# Side-chain swaps in a minibinder against a Fido domain protein

The starting design is a 70-residue helical minibinder that rests two helices and a loop against its target, a Fido domain-containing protein from Actinomycetota. Every structure and binding outcome here is computed, not measured.

Target: MTATPIYYLTMADLRAIASDVVGEYIVRDPGLLASAVARPQTTVFGADAYSTEWDKAGALLHSNAKNHPLIDGNKRLAIAAGMIFLARNGIDIADLDEDLAYDMMIAVASSELDEVADIAEQLRKVLGHGSRGSST

Starting binder: QNLSYRELRYARAAETGASDEFLAQVDRRYEVLLGIAEHFQRKAEAEGLADPDDADPDSPAAQLERRLRR

The binder's first helix lies by target Asp13 and Asp20. Its second crosses a largely nonpolar surface running from target Ala87 to Tyr102, and the following loop meets target residues Asp72 to Arg76.

Each mutant carries swaps in the binder and is compared with the template, the best design so far.

## Mutant 1

Ser4, in the opening loop, grazes target Ala16 and Asp20, while Lys43 in helix 2 leans on target Tyr102. Is the Ser4→Tyr, Lys43→Met mutant a poorer binder than the template?

Prediction: Yes, a poorer binder. It cannot be placed reliably on the target, so contacts offer no explanation.

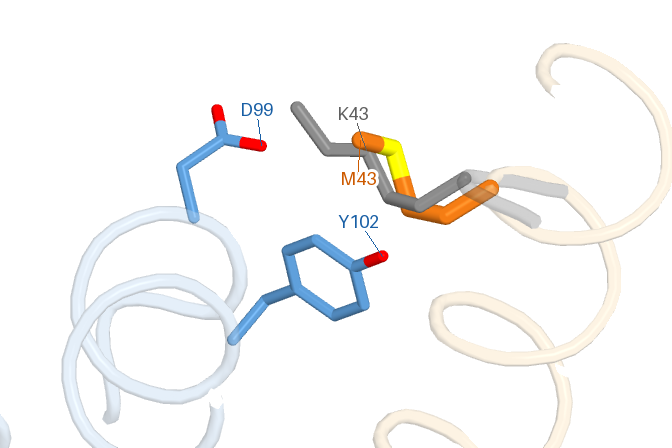
Lys43→Met beside target Asp99 and Tyr102, with the old side chain gray, the new one orange and target residues blue. Only one of the repeated predictions is pictured each time, with dashes for its possible hydrogen bonds; the text counts only contacts that most of the models share.

## Mutant 2

Phe40 in helix 2 nestles among target Lys75, Arg76, Ile79, Ala101, Tyr102 and Met105. In the binder's loop, Asp51 pairs with target Arg76, and Asp53 hydrogen-bonds to the target backbone. Are Ser4→Asp, Phe40→Arg, Asp51→Glu and Asp53→Ala together positive, negative or null for affinity?

Prediction: Strongly negative, most likely. No dependable pose emerges. Burying a charge and removing hydrogen bonds could both contribute.

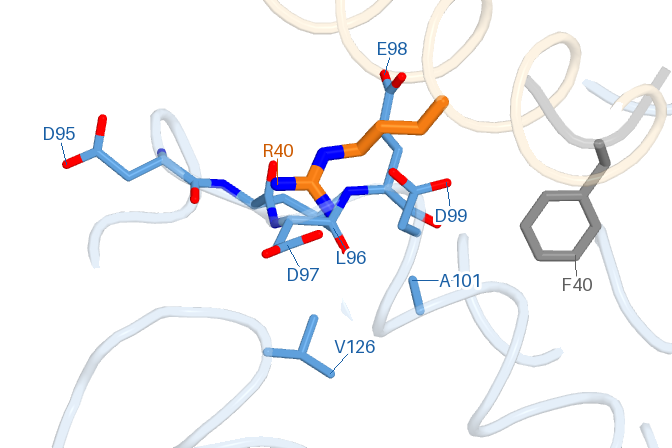
Phe40→Arg, with the mutant laid onto the template's pose, near target Leu96, Glu98, Asp99 and Ala101.

## Mutant 3

Asn2, in the opening loop, hydrogen-bonds to target Tyr25. Any binding penalty from Asn2→Lys?

Prediction: None, and no bonus either. Lysine rests against Tyr25 instead, and binder Arg9 loses its salt bridge to target Asp13, suggesting that neither polar link is decisive.

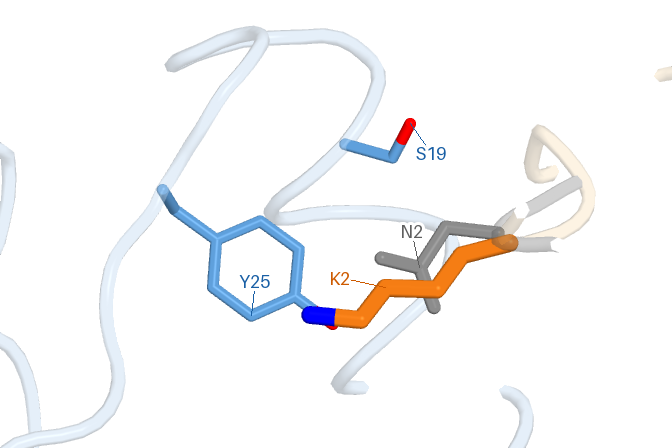
Asn2→Lys near target Ser19 and Tyr25.

## Mutant 4

Phe40 fills the pocket around target Ile79 and Met105, and loop residue Pro52 touches target Arg76. Do Phe40→Asp and Pro52→His compromise recognition of the target?

Prediction: Yes, severely. The binder's placement becomes uncertain. A short, charged aspartate probably suits the pocket poorly, though the histidine may share the blame.

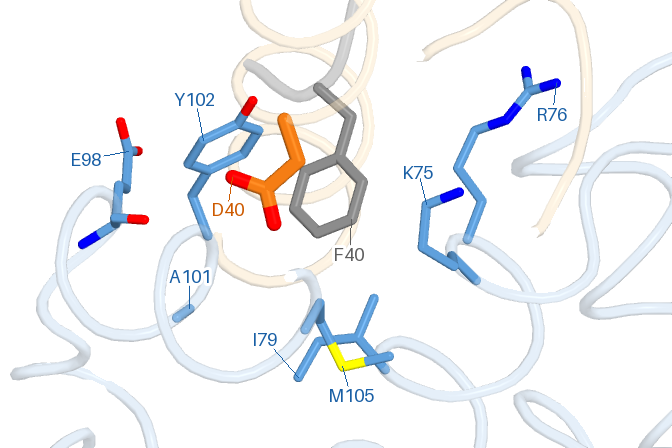
Phe40→Asp among target Arg76, Ile79, Tyr102 and Met105.

## Mutant 5

Asn2 bonds to target Tyr25, Ser4 skims target Ala16, Ala44 in helix 2 just reaches target Tyr102, and Asp51 lies between target Asp72 and Arg76. Do Asn2→Thr, Ser4→Tyr, Ala44→Trp and Asp51→Tyr make a better binder?

Prediction: No, a worse one. Three added aromatic side chains may crowd the interface, but there is no trustworthy pose to check.

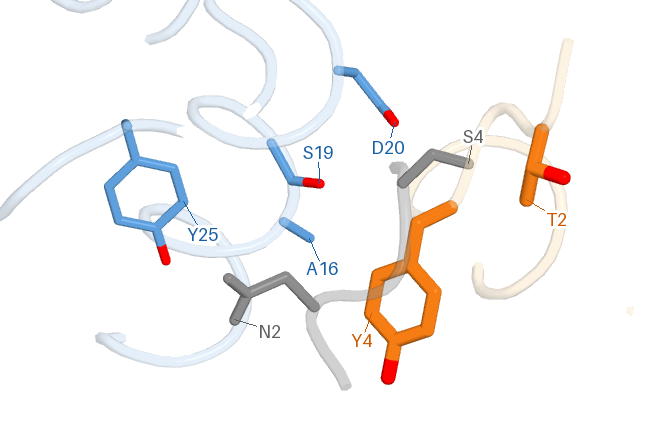
Ser4→Tyr and Asn2→Thr near target Ala16, Ser19, Asp20 and Tyr25.

## Mutant 6

Leu8 in helix 1 touches target Ala12 and Asp13. Is binding enhanced by Leu8→Tyr?

Prediction: No, essentially unaltered. Tyrosine settles on target Ala16, and binder Arg9 loses its salt bridge. One modest packing contact seems to substitute for another.

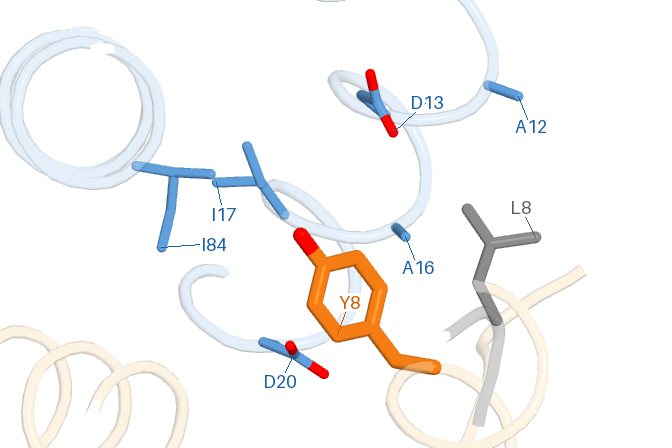
Leu8→Tyr near target Ala12, Asp13 and Ala16.

## Mutant 7

Lys43 lies against target Tyr102. Is the Lys43→Ile mutant a poorer binder than the template?

Prediction: No, an equivalent one. Isoleucine keeps that contact, although binder Phe40 slips off target Ala101. The tyrosine apparently accepts a hydrocarbon neighbor with or without a charged tip.

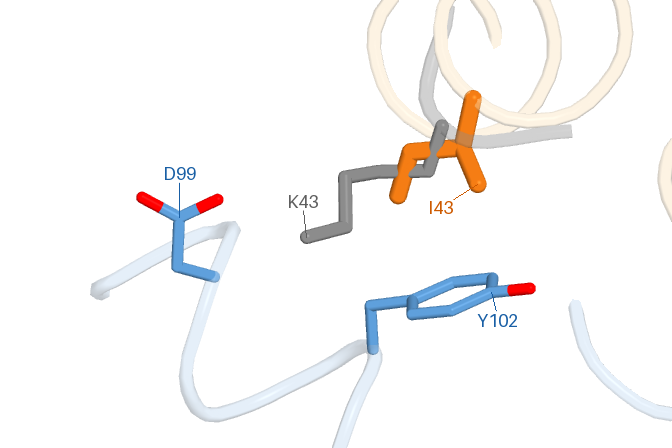
Lys43→Ile beside target Asp99 and Tyr102.

## Mutant 8

Arg9 in helix 1 forms a salt bridge with target Asp13 but sits near target Arg88. Likewise, Asp51 pairs with target Arg76 but adjoins target Asp72. Are Arg9→Met and Asp51→Ser positive, negative or null for affinity?

Prediction: Strongly positive, most likely, and this mutant becomes the template. Met9 only brushes Arg88, as Ser51 does Asp72. Binder Arg12 gains a hydrogen bond to target Thr10.

Relief of repulsion may outweigh the lost salt bridges, although binder Arg12 and Asp53 now approach those same like charges. Neither swap can be credited alone.

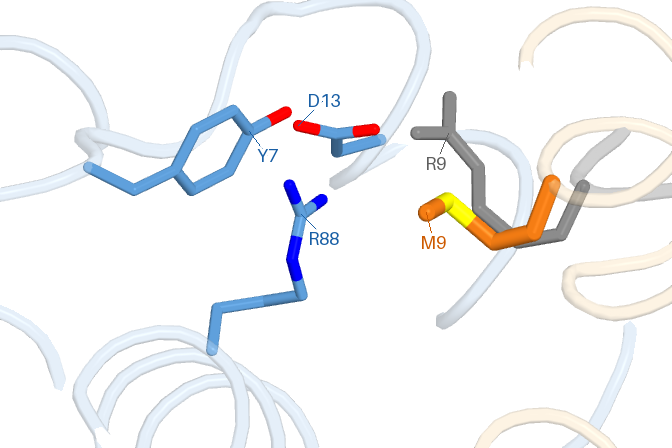
Arg9→Met near target Tyr7, Asp13 and Arg88.

## Mutant 9

Phe40 now contacts target Arg76, Ile79, Ala101, Tyr102 and Met105. Any binding penalty from Phe40→Met?

Prediction: Yes, a penalty. Methionine picks up target Lys75 but gives up Ile79 and Ala101. Being nonpolar seems insufficient here: a flexible chain probably fills the pocket less well than a broad, rigid ring.

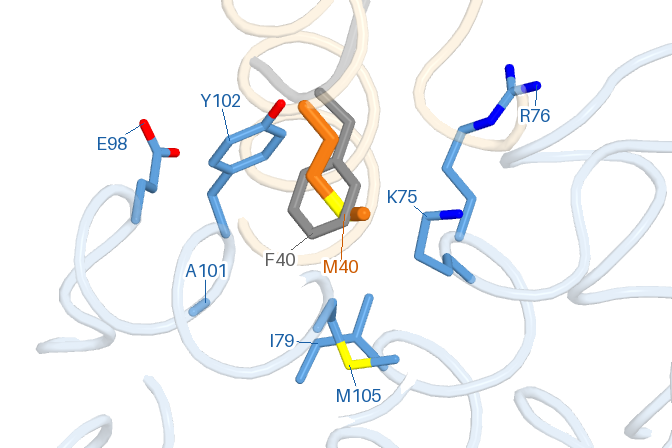
Phe40→Met among target Lys75, Ile79, Ala101 and Tyr102.

## Mutant 10

Arg29 in helix 2 touches target Ala87 and hydrogen-bonds to its backbone. Leu64 in helix 3 has no lasting target contact. Do Arg29→Lys and Leu64→Asp compromise recognition?

Prediction: Yes, recognition is compromised. Lysine keeps the packing without the hydrogen bond, and Asp64 stays off the target. The lost bond or a less stable helix 3 could be responsible.

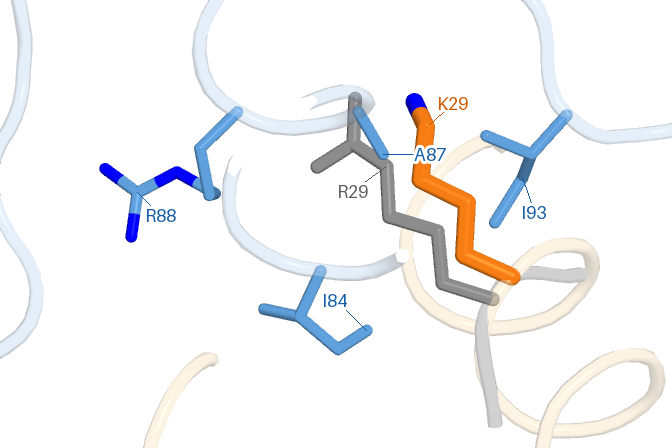
Arg29→Lys near target Ile84, Ala87, Arg88 and Ile93.

## Mutant 11

Leu3, in the opening loop, grazes target Ala16 and Ser19, while Ala37 in helix 2 sits against target Val21. Do Leu3→Ser and Ala37→Ile make a better binder?

Prediction: No, a far worse one. Ser3 remains peripheral. Ile37 keeps Val21 and reaches target Arg76, which loses contact with binder Phe40, and binder Asn2 lets go of target Tyr25. The branched side chain may be too bulky, though its effect is not isolated.

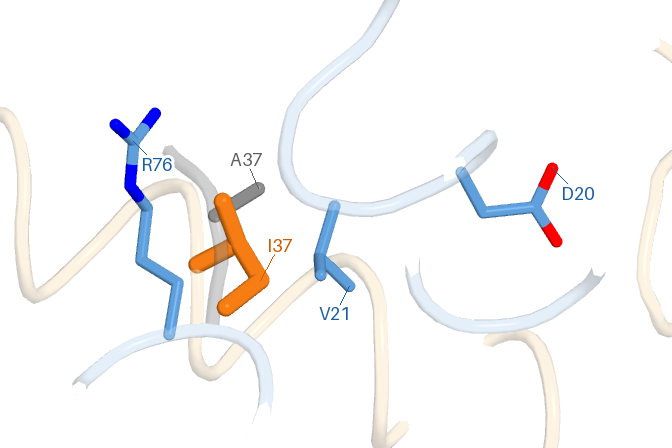
Ala37→Ile near target Asp20, Val21 and Arg76.

## Mutant 12

Tyr30 in helix 2 rests against target Asp20. Is binding enhanced by Tyr30→Gln?

Prediction: Yes, enhanced, and the swap joins the template. Glutamine hydrogen-bonds to Asp20. An amide donor probably serves this carboxylate better than aromatic packing does.

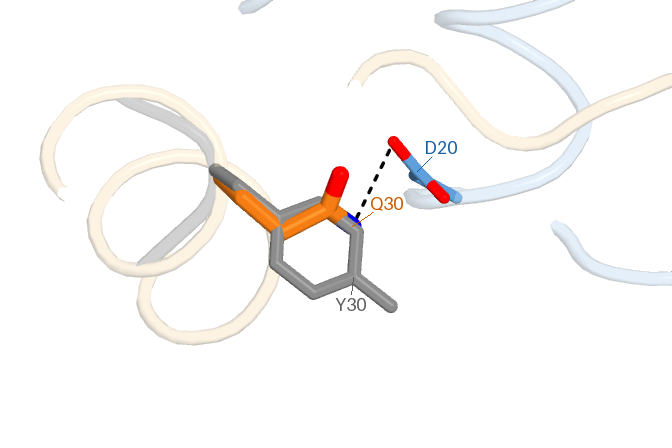
Tyr30→Gln beside target Asp20.

## Mutant 13

With Gln30 in the binder, Phe40 still reaches target Ile79 and Ala101. Is the Phe40→Met mutant a poorer binder than this template?

Prediction: Yes, a poorer binder. Methionine again misses both residues, and binder Leu33 loses target Asp20 and Val21. The repeat strengthens the inference that the ring's shape matters.

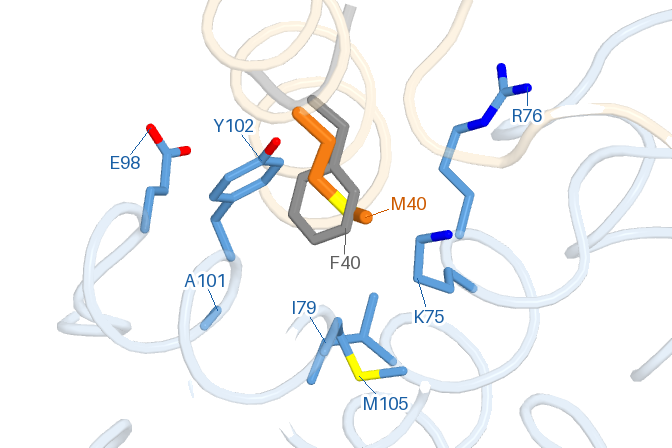
Phe40→Met among target Arg76, Ile79, Ala101 and Met105.

## Mutant 14

Asn2 hydrogen-bonds to target Tyr25, and Gln30 to target Asp20. Are Asn2→Gln and Gln30→His positive, negative or null for affinity?

Prediction: Negative, most likely. Both bonds survive, and Gln2 adds packing against target Arg15 and Ser19, so the contacts do not explain the decline.

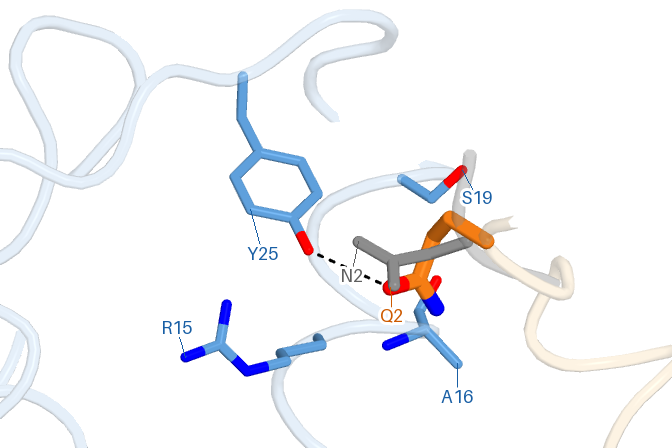
Asn2→Gln near target Arg15, Ser19 and Tyr25.

## Mutant 15

In helix 2, Leu33 touches target Ile17, Asp20, Val21, Ala80 and Ile84, and Glu47 hydrogen-bonds to target Tyr102. Binder Arg28 (helix 2) and Glu65 (helix 3) have no steady partners on the target. Any binding penalty from Arg28→Lys, Leu33→Ile, Glu47→Ala and Glu65→Arg?

Prediction: None; it's a bonus, and all four enter the template. Arg65 forms a salt bridge with target Asp72, Ile33 keeps target Val21, Ala80 and Ile84, and Lys28 and Ala47 make no lasting contact. The charge reversal plausibly helps, but the gain belongs to the set.

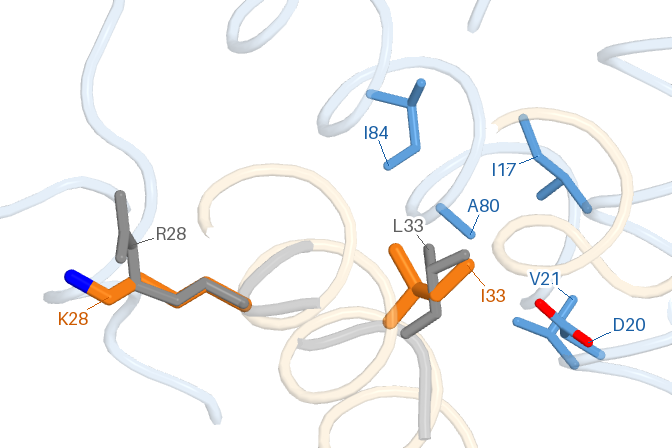
Leu33→Ile and Arg28→Lys, with target Ile17, Val21, Ala80 and Ile84.

## Mutant 16

Leu8 touches target Ala12 and Ala16, and Phe40 occupies its pocket by target Ile79. Do Leu8→Lys and Phe40→Ala compromise recognition?

Prediction: Yes, severely. Lys8 gains a salt bridge to target Asp13, but Ala40 retains only target Tyr102. The emptied pocket probably costs much more than the charge pair returns.

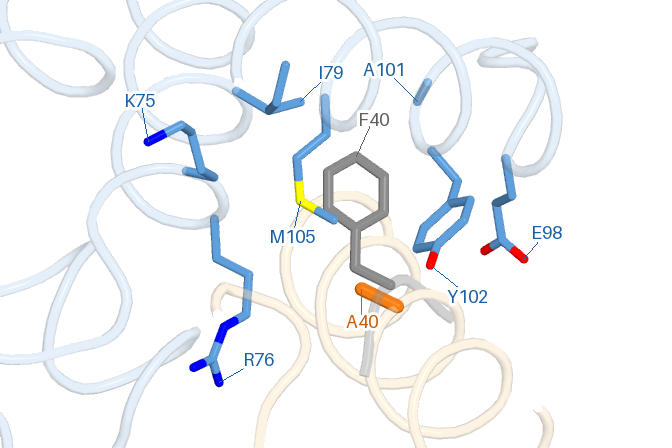
Phe40→Ala among target Ile79, Ala101, Tyr102 and Met105.

## Mutant 17

In helix 2, Arg29 bonds to the backbone of target Ala87, and Leu34 touches target Asp20. In the loop, Pro52 meets target Lys75, and Ala55 skims target Ile106. Do Arg29→Leu, Leu34→Asn, Pro52→Tyr and Ala55→Gln make a better binder?

Prediction: No, a worse one. Tyr52 spreads onto target Tyr102, Met105 and Ile106, and Gln55 hydrogen-bonds to that tyrosine. However, Leu29 cannot make the backbone bond, Asn34 scarcely reaches Asp20, and binder Asp53 loses a hydrogen bond to target Asn74. These losses may outweigh the added packing.

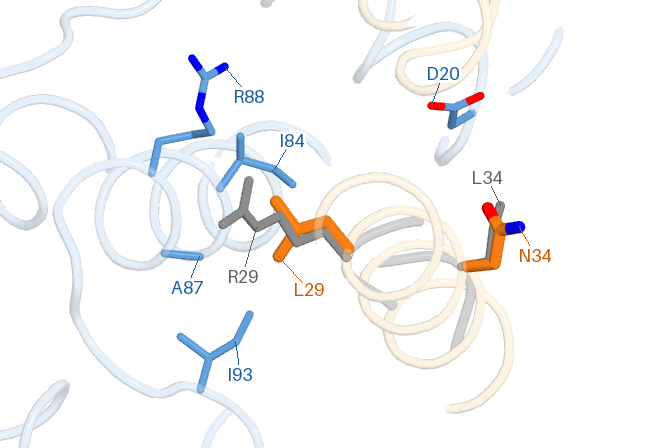
Arg29→Leu and Leu34→Asn near target Asp20, Ile84, Ala87 and Ile93.

## What does this target want from a binder?

The best design is mutant 15, predicted to bind far better than the start, with a confidently modelled interface. It carries Arg9→Met, Arg28→Lys, Tyr30→Gln, Leu33→Ile, Glu47→Ala, Asp51→Ser and Glu65→Arg.

Final binder: QNLSYRELMYARAAETGASDEFLAQVDKRQEVILGIAEHFQRKAEAAGLASPDDADPDSPAAQLRRRLRR

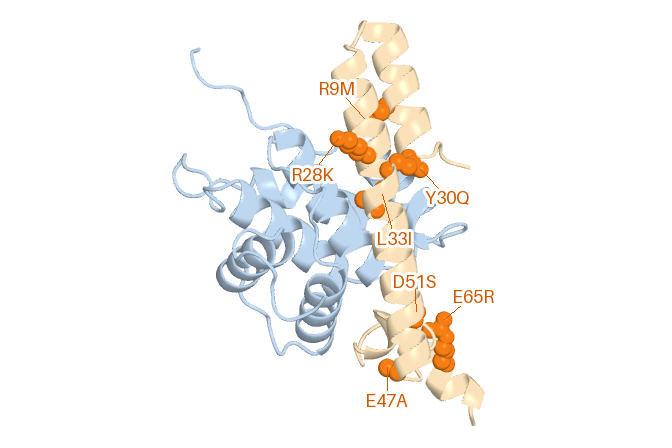
The final complex, with the target pale blue, the binder pale orange and side chains that differ from the start as orange spheres.

The predictions favor a nonpolar face on binder helix 2: an aromatic Phe40 in the pocket by target Ile79 and Ala101, aliphatic side chains at 33 and 36, and probably a small one at 37.

Around that face, they favor well-matched polar groups. Binder Gln30 bonds to target Asp20, a benefit seen in isolation. Support is less direct for binder Arg29 and Asp53 bonding to the target backbone, binder Arg65 pairing with target Asp72, and neutral residues at binder positions 9 and 51, where the target presents mixed charges.

Binder positions 2, 8 and 43 each tolerate the single swap tried. The predictions argue against replacing Phe40 with a small, flexible or charged residue and, more tentatively, against enlarging Ala37 or giving up hydrogen bonds to the target backbone.